Shaping a minibinder against an ACT domain

The binder covers an exposed face of the target's strands, together with nearby loops and the end of a helix, a surface that mixes aromatic and aliphatic side chains with charged ones. The target is an ACT domain-containing protein from Candidatus Methanomassiliicoccus intestinalis, and the 66-residue binder meets it with two helices.

Target sequence: MSCLIDQISVFVENRPGKLASISEVMEAQKVNFLAFSLAEADGFGLLRAVVSDPHAIATVMRDLGYAVIVNKVIAVKVKHQPGGLKGIAIKLGEAQINVDYGYAYTKNDSAVLILRVDDAEKAVDVLKEAGFNLLDEEDLKD

Starting binder: PLHIIIRGKLSDEIKDAIKRQLERYRNNGSSDMSEERFIRLIRQMIKTFAKDDGFPDVDLEIIVNQ

The two are predicted to dock like this:
């Protein structure tokens, strides 16, 4: 059973008001951000987000003219303490798996790491075998 | 009109995303986005989205018609 999570990736204009516009779309669709990352890409904004209903919001964004896809990432729950990332980074490196990017959110005394890797299925297997707590779509609904 | 030729393997989702942006550009022209900026968008979509799907051998050829 795959523990791959849907993420939206959206190119936005790099100018005032565009993030607010996306937030209004999210609110109108009753979709919450769990975590997001915003980066610059050759004069565009690149928004990556884990949201409560990624396919519904992606459909609306496509209809509004945004350049958007839904892609797979992994979500790893760790205790919010020093060294929480270290074990994950070591295991992925030993397995020759590259981490393209990552971001995180916290809840209580836990953190959830969102990671985009070059071999997601292998990363899931490696991390589960090492005893890490990978979240699936049902876990995120909590 | 601008014609985009993509050589290599892309998922249907990425192909559709590019097609939608091309149709939007053709309908709105430079009043919405300059041709140079539009070409940069398409290159970034391929660079970012195709890499996520593991298709690094995708070639992009852009043909500008008079």
């Amino acid at each position: 059973m795959s523990c791959l999570i849907d993420q939206i990736s959206v190119f936005v204009e790099n100018r005032p008001g565009k993030l607010a516009s996306i937030s209004e779309v999210m609110e109108a669709q009753k979709v919450n951000f769990l975590a997001f990352s915003l980066a610059e890409a050759d004069g565009f904004g690149l928004l990556r987000a884990v949201v409560s209903d990624p396919h519904a919001i992606a459909t609306v964004m496509r209809d509004l003219g945004y350049a958007v896809i839904v892609n797979k990432v992994i979500a790893v729950k760790v205790k919010h303490q020093p060294g929480g990332l270290k074990g994950i980074a070591i295991k992925l490196g030993e397995a020759q798996i590259n981490v393209d990017y990552g971001y995180a959110y916290t809840k209580n005394d836990s953190a959830v790491l969102i990671l985009r890797v070059d071999d997601a299925e292998k990363a899931v297997d490696v991390l589960k075998e090492a005893g890490f707590n990978l979240l699936d779509e049902e876990d995120l609904k909590d | 009109p601008l014609h985009i030729i993509i050589r290599g393997k892309l998922s249907d989702e990425i192909k559709d995303a590019i097609k939608r942006q091309l149709e939007r550009y053709r309908n709105n022209g430079s009043s919405d986005m300059s041709e140079e900026r539009f070409i940069r968008l398409i290159r970034q979509m391929i660079k970012t989205f195709a890499k996520d799907d593991g298709f690094p051998d995708v070639d992009l050829e852009i043909i500008v018609n008079q």

All structures and changes in binding here are computed, and none is confirmed by experiment. Each trial alters the parent, meaning the best design so far.

In trial 1, what happens to binding when the binder carries E to A at position 13, in its first helix, and M to N at position 45, in its second? Result: binding probably deteriorates. In the parent, binder E13 forms a salt bridge with target R62, rests against I69 and hydrogen bonds to the V70 backbone, while binder M45 covers target F11 and A67. Alanine lacks the polar tip and asparagine suits an oily patch poorly, so either could be responsible. The variant cannot be placed reliably, leaving its contacts unknown.

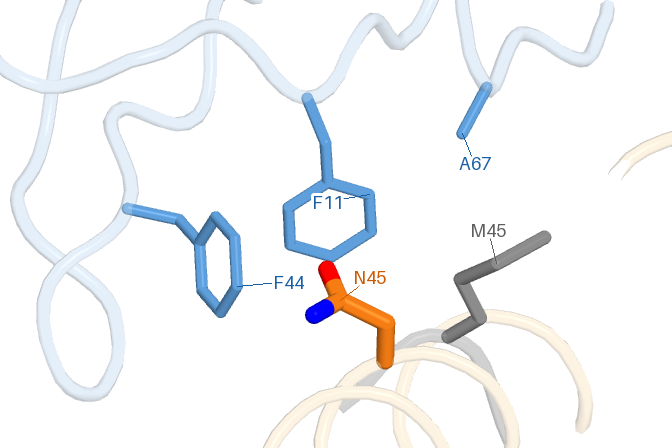
M to N at position 45, overlaid on the parent's pose near target F11, F44 and A67, with the old side chain gray, the new orange and the target blue. Each close-up shows one of several predicted models, with close polar atoms joined by dashes; a bond that most other predictions lack is treated as absent in the text.

For trial 2, what is the outcome of M to V at loop position 33 with D to N at position 52, in the second helix? Result: a predicted reduction. Binder M33 only grazes target E13 and F44, whereas binder D52 pairs with target R116 despite the like-charged D100 nearby. Losing that salt bridge may matter, but the swaps are not separated and the new pose is uncertain.

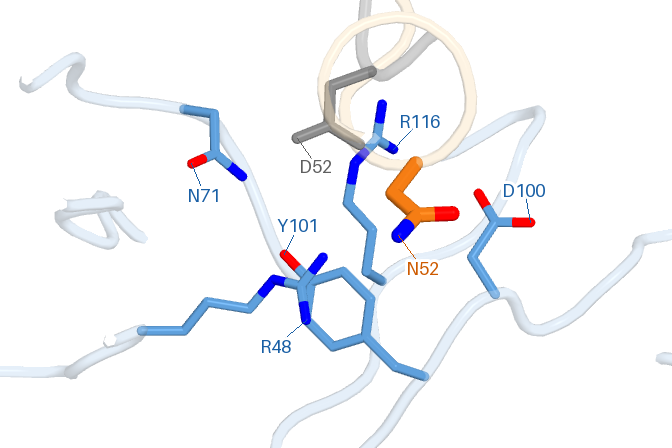
D to N at position 52, overlaid on the parent's pose near target R48, D100 and R116.

Does trial 3, R to F at position 37 in the second helix, give the target a stronger partner? Result: no, a weaker one is predicted. Binder R37 makes a salt bridge with target E13, hydrogen bonds to the G43 backbone and lies against F44. Phenylalanine can supply neither polar bond, a plausible cause, though no dependable pose emerges.

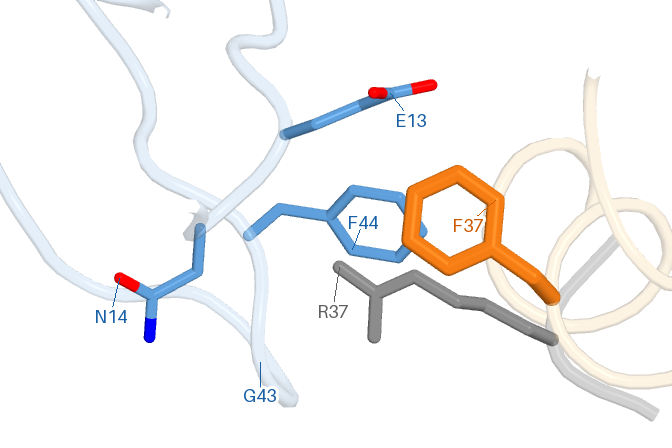
R to F at position 37, beside target E13, G43 and F44.

How does binding shift, if at all, in trial 4, with M to K at position 45 and F to L at position 49? Result: it is expected to shift downward. Binder M45 and F49 both touch target F11, and F49 also reaches S9 and I69. A charge on this oily patch or the loss of a ring could each hurt, and the variant's placement is unresolved.

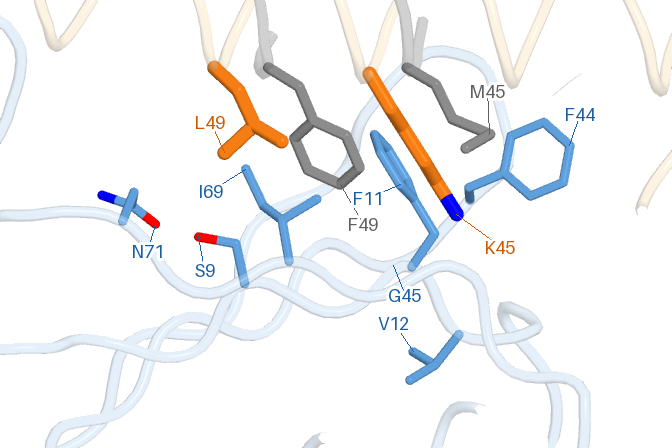
M to K at position 45 and F to L at position 49, overlaid on the parent's pose near target S9, F11 and I69.

Up, down or flat in trial 5, after Q to H at position 21 in the first helix? Result: predicted to be sharply down. Binder Q21 hydrogen bonds to the backbone of target G65 and Y66 and leans on A67. A rigid ring probably cannot reproduce the amide's reach and geometry, although there is no trustworthy pose to check.

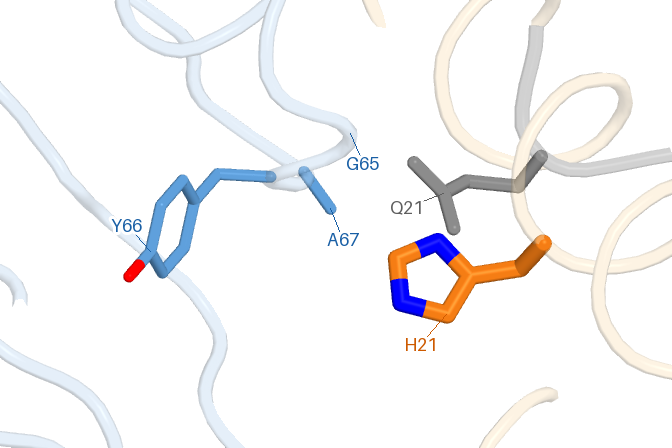
Q to H at position 21, beside target G65, Y66 and A67.

What happens in trial 6, with R to D at position 20 in the first helix and R to Q at position 37? Result: binding probably deteriorates. Binder R20 only brushes target R62 and D63, while glutamine at 37 cannot keep the salt bridge to target E13. That echoes trial 3, but two swaps and an uncertain pose leave the cause open.

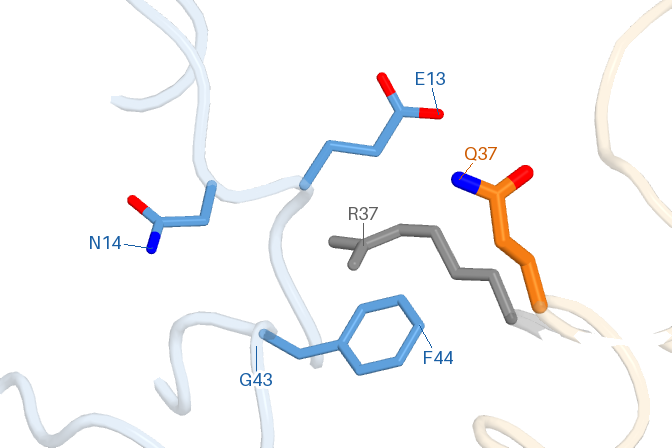
R to Q at position 37, beside target E13, G43 and F44.

For trial 7, what comes of A to I at position 17 in the first helix? Result: a computed reduction in binding. Binder A17 sits just within reach of target V68 and I69. A branched side chain may crowd that gap, though the variant cannot be positioned with confidence.

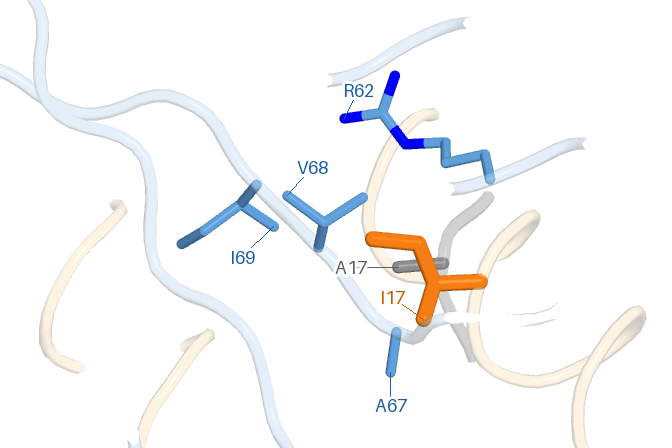
A to I at position 17, beside target V68 and I69.

Does trial 8, L to F at position 41 in the second helix, make a stronger partner? Result: yes, a stronger one is predicted, and it becomes the parent. Binder L41 touches target F11 and F44, and phenylalanine keeps both while adding V12. The larger ring likely fills this aromatic patch better. Elsewhere, binder R20 gains a salt bridge to target D63, R40 bonds to the target D42 backbone and F49 reaches target A67, while binder D52 loses its salt bridge to target R116.

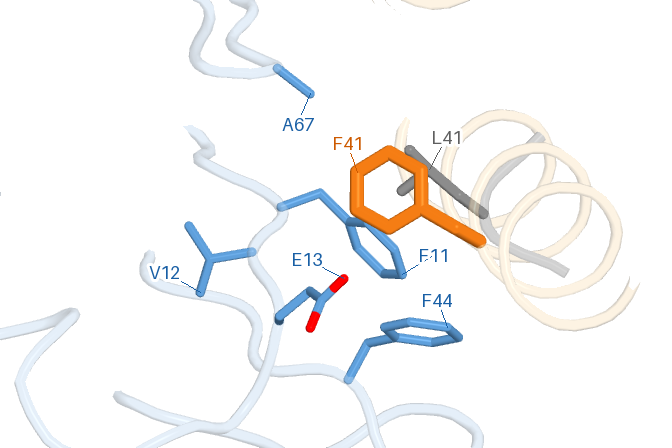
L to F at position 41, beside target F11, V12 and F44.

How does binding shift in trial 9, with D to E at loop position 32? Result: no shift is predicted, so the parent stays. Neither acid makes a lasting contact with the target, which fits the outcome.

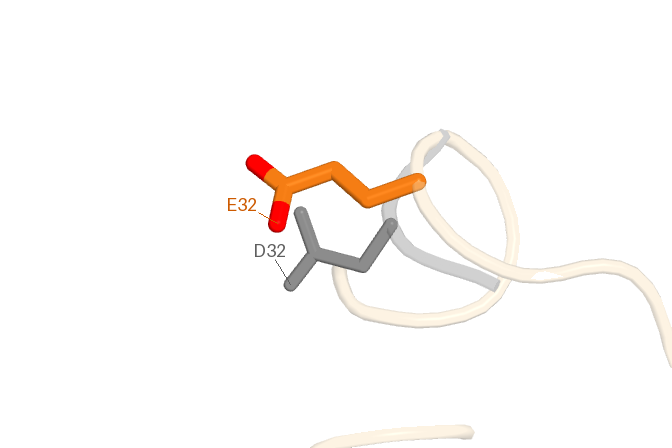
D to E at position 32, with no target residue close enough to draw.

Up, down or flat in trial 10, after Q to V at position 44 in the second helix? Result: flat in the prediction, and the swap is not kept. Binder Q44 lies against target F11 and D42. Valine adds target A41, apparently too little to matter here.

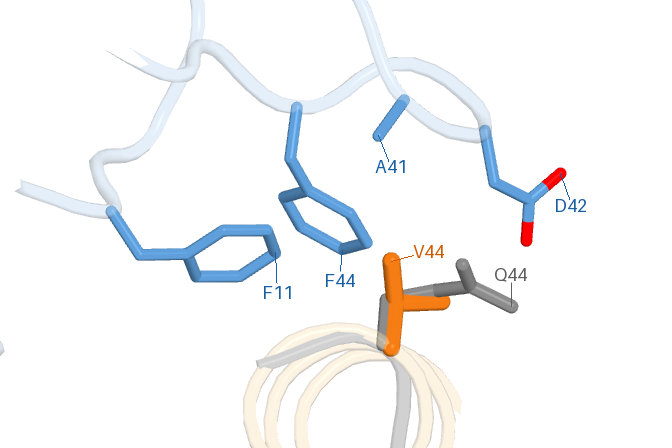
Q to V at position 44, beside target F11, A41 and D42.

What happens in trial 11, with E to Q at position 13? Result: binding probably improves, and this is the new parent. Binder Q13 still touches target I69 and bonds to the V70 backbone, while the salt bridge to R62 becomes a hydrogen bond. The contacts alone do not explain the gain. Perhaps a neutral amide, able to donate and accept hydrogen bonds, is easier to tuck against a strand.

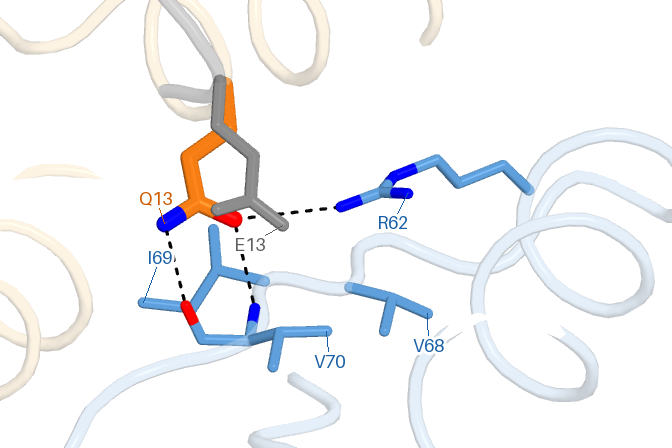
E to Q at position 13, beside target R62, I69 and V70.

For trial 12, what is the outcome of F to V at position 41? Result: a predicted reduction. Valine still meets target F11 and F44 but misses V12, and binder R40 loses its salt bridge to target D42. As in trial 8, bulk here seems to help.

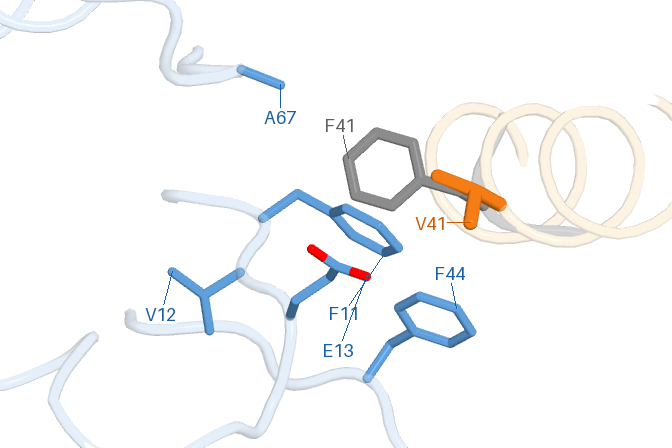
F to V at position 41, beside target F11, V12 and F44.

Does trial 13, Q to H at position 13 with M to V at position 33, make a stronger partner? Result: no, a far weaker one is predicted. Histidine keeps target I69 and the V70 backbone bond but drops the bond to R62, while valine gives up methionine's contact with target E13. Neither swap can be blamed alone.

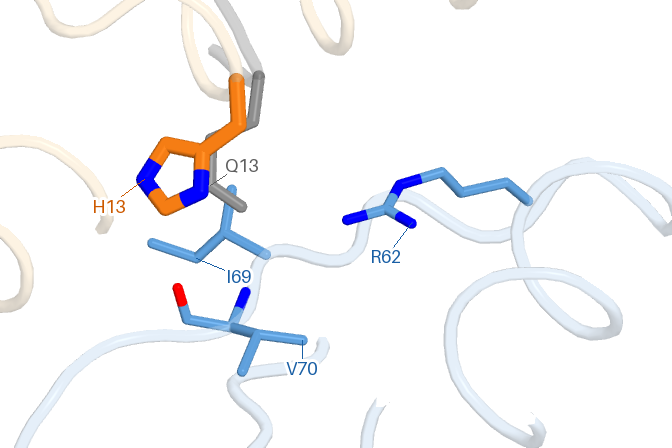
Q to H at position 13, beside target R62, I69 and V70.

How does binding shift in trial 14, with Q to L at position 13? Result: it is expected to shift downward. Leucine only skims target R62, I69 and V70, and both of glutamine's hydrogen bonds vanish. This position appears to need a polar tip.

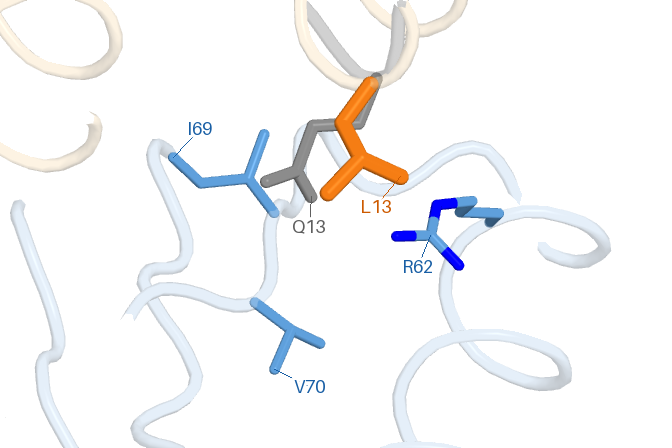
Q to L at position 13, beside target R62, I69 and V70.

Up, down or flat in trial 15, after R to D at position 20 alone? Result: predicted flat, so the parent stays. Binder R20 bonds to the target R62 backbone and pairs with D63. Aspartate pairs with R62 instead, as does binder D16, while binder Q13 loses its bond to that arginine. The exchanges seem to cancel, which casts suspicion on position 37 in trial 6, although the parent there differs.

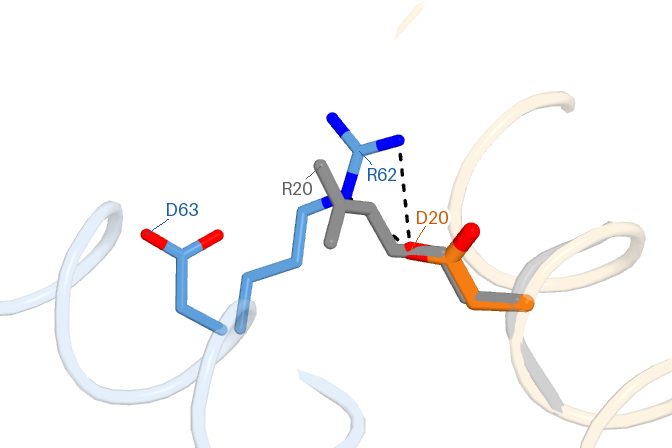
R to D at position 20, beside target R62 and D63.

What happens in trial 16, with F to P at position 41? Result: binding probably deteriorates. Proline holds none of the ring's contacts with target F11, V12 and F44, and it may distort the helix. The binder moves, bringing its I18 and Q21 to target F11 and pulling its Q13 away from target R62, I69 and V70.

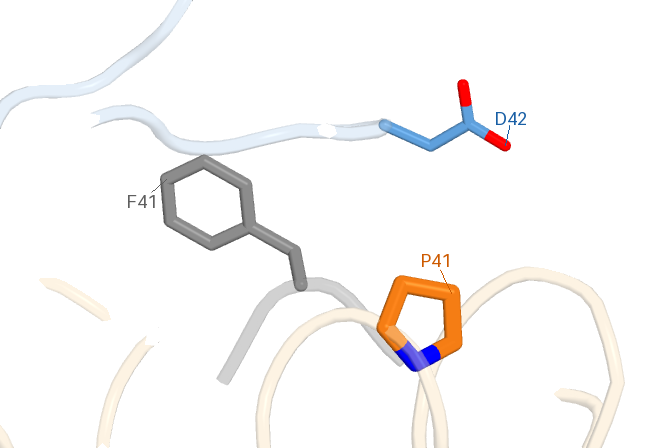
F to P at position 41, with the parent overlaid on the new pose near target D42.

For trial 17, what comes of Q to V at position 44 with D to E at position 59, in the binder's second strand? Result: a predicted improvement, and both swaps are kept. Valine retains target F11 and D42 and adds A41 and F44, though binder F41 lets go of target V12. Neither acid at 59 holds a contact. Valine alone is level on the earlier parent in trial 10, so neither swap can claim the gain.

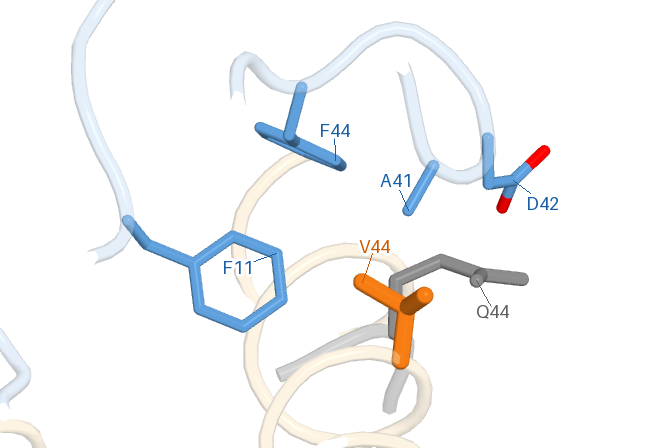
Q to V at position 44, beside target F11, A41, D42 and F44.

This design is the best overall, carrying Q13, F41, V44 and E59. It has a confidently modelled interface and is predicted to bind far better than the start.

Final binder: PLHIIIRGKLSDQIKDAIKRQLERYRNNGSSDMSEERFIRFIRVMIKTFAKDDGFPDVELEIIVNQ

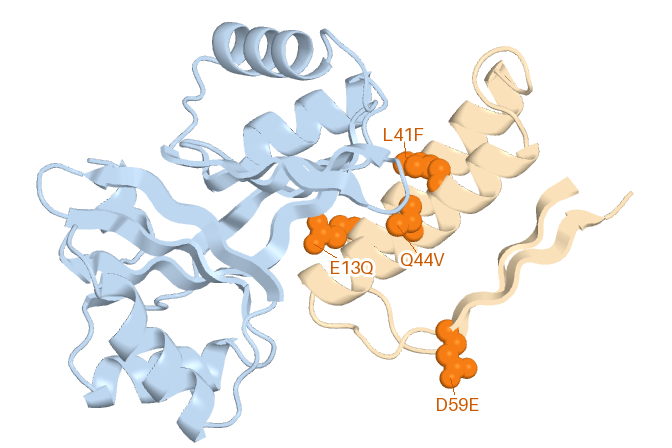
The final complex, with the target pale blue, the binder pale orange and side chains that differ from the start as orange spheres.

What does this target want from a binder? The predictions favor a hydrophobic cover over target F11 and its neighbors, with phenylalanine at binder position 41, supported by M45 and F49, and valine acceptable at 44. They favor glutamine at binder positions 13 and 21, hydrogen bonding to the target backbone at V70 and G65, and a small residue at 17. Around the edge, the favored design keeps binder R37 against target F44, R40 paired with target D42, and D52 paired with target R48, while position 20 tolerates either charge. The predictions argue against valine or proline at 41, leucine at 13, histidine at 21, isoleucine at 17 and phenylalanine at 37.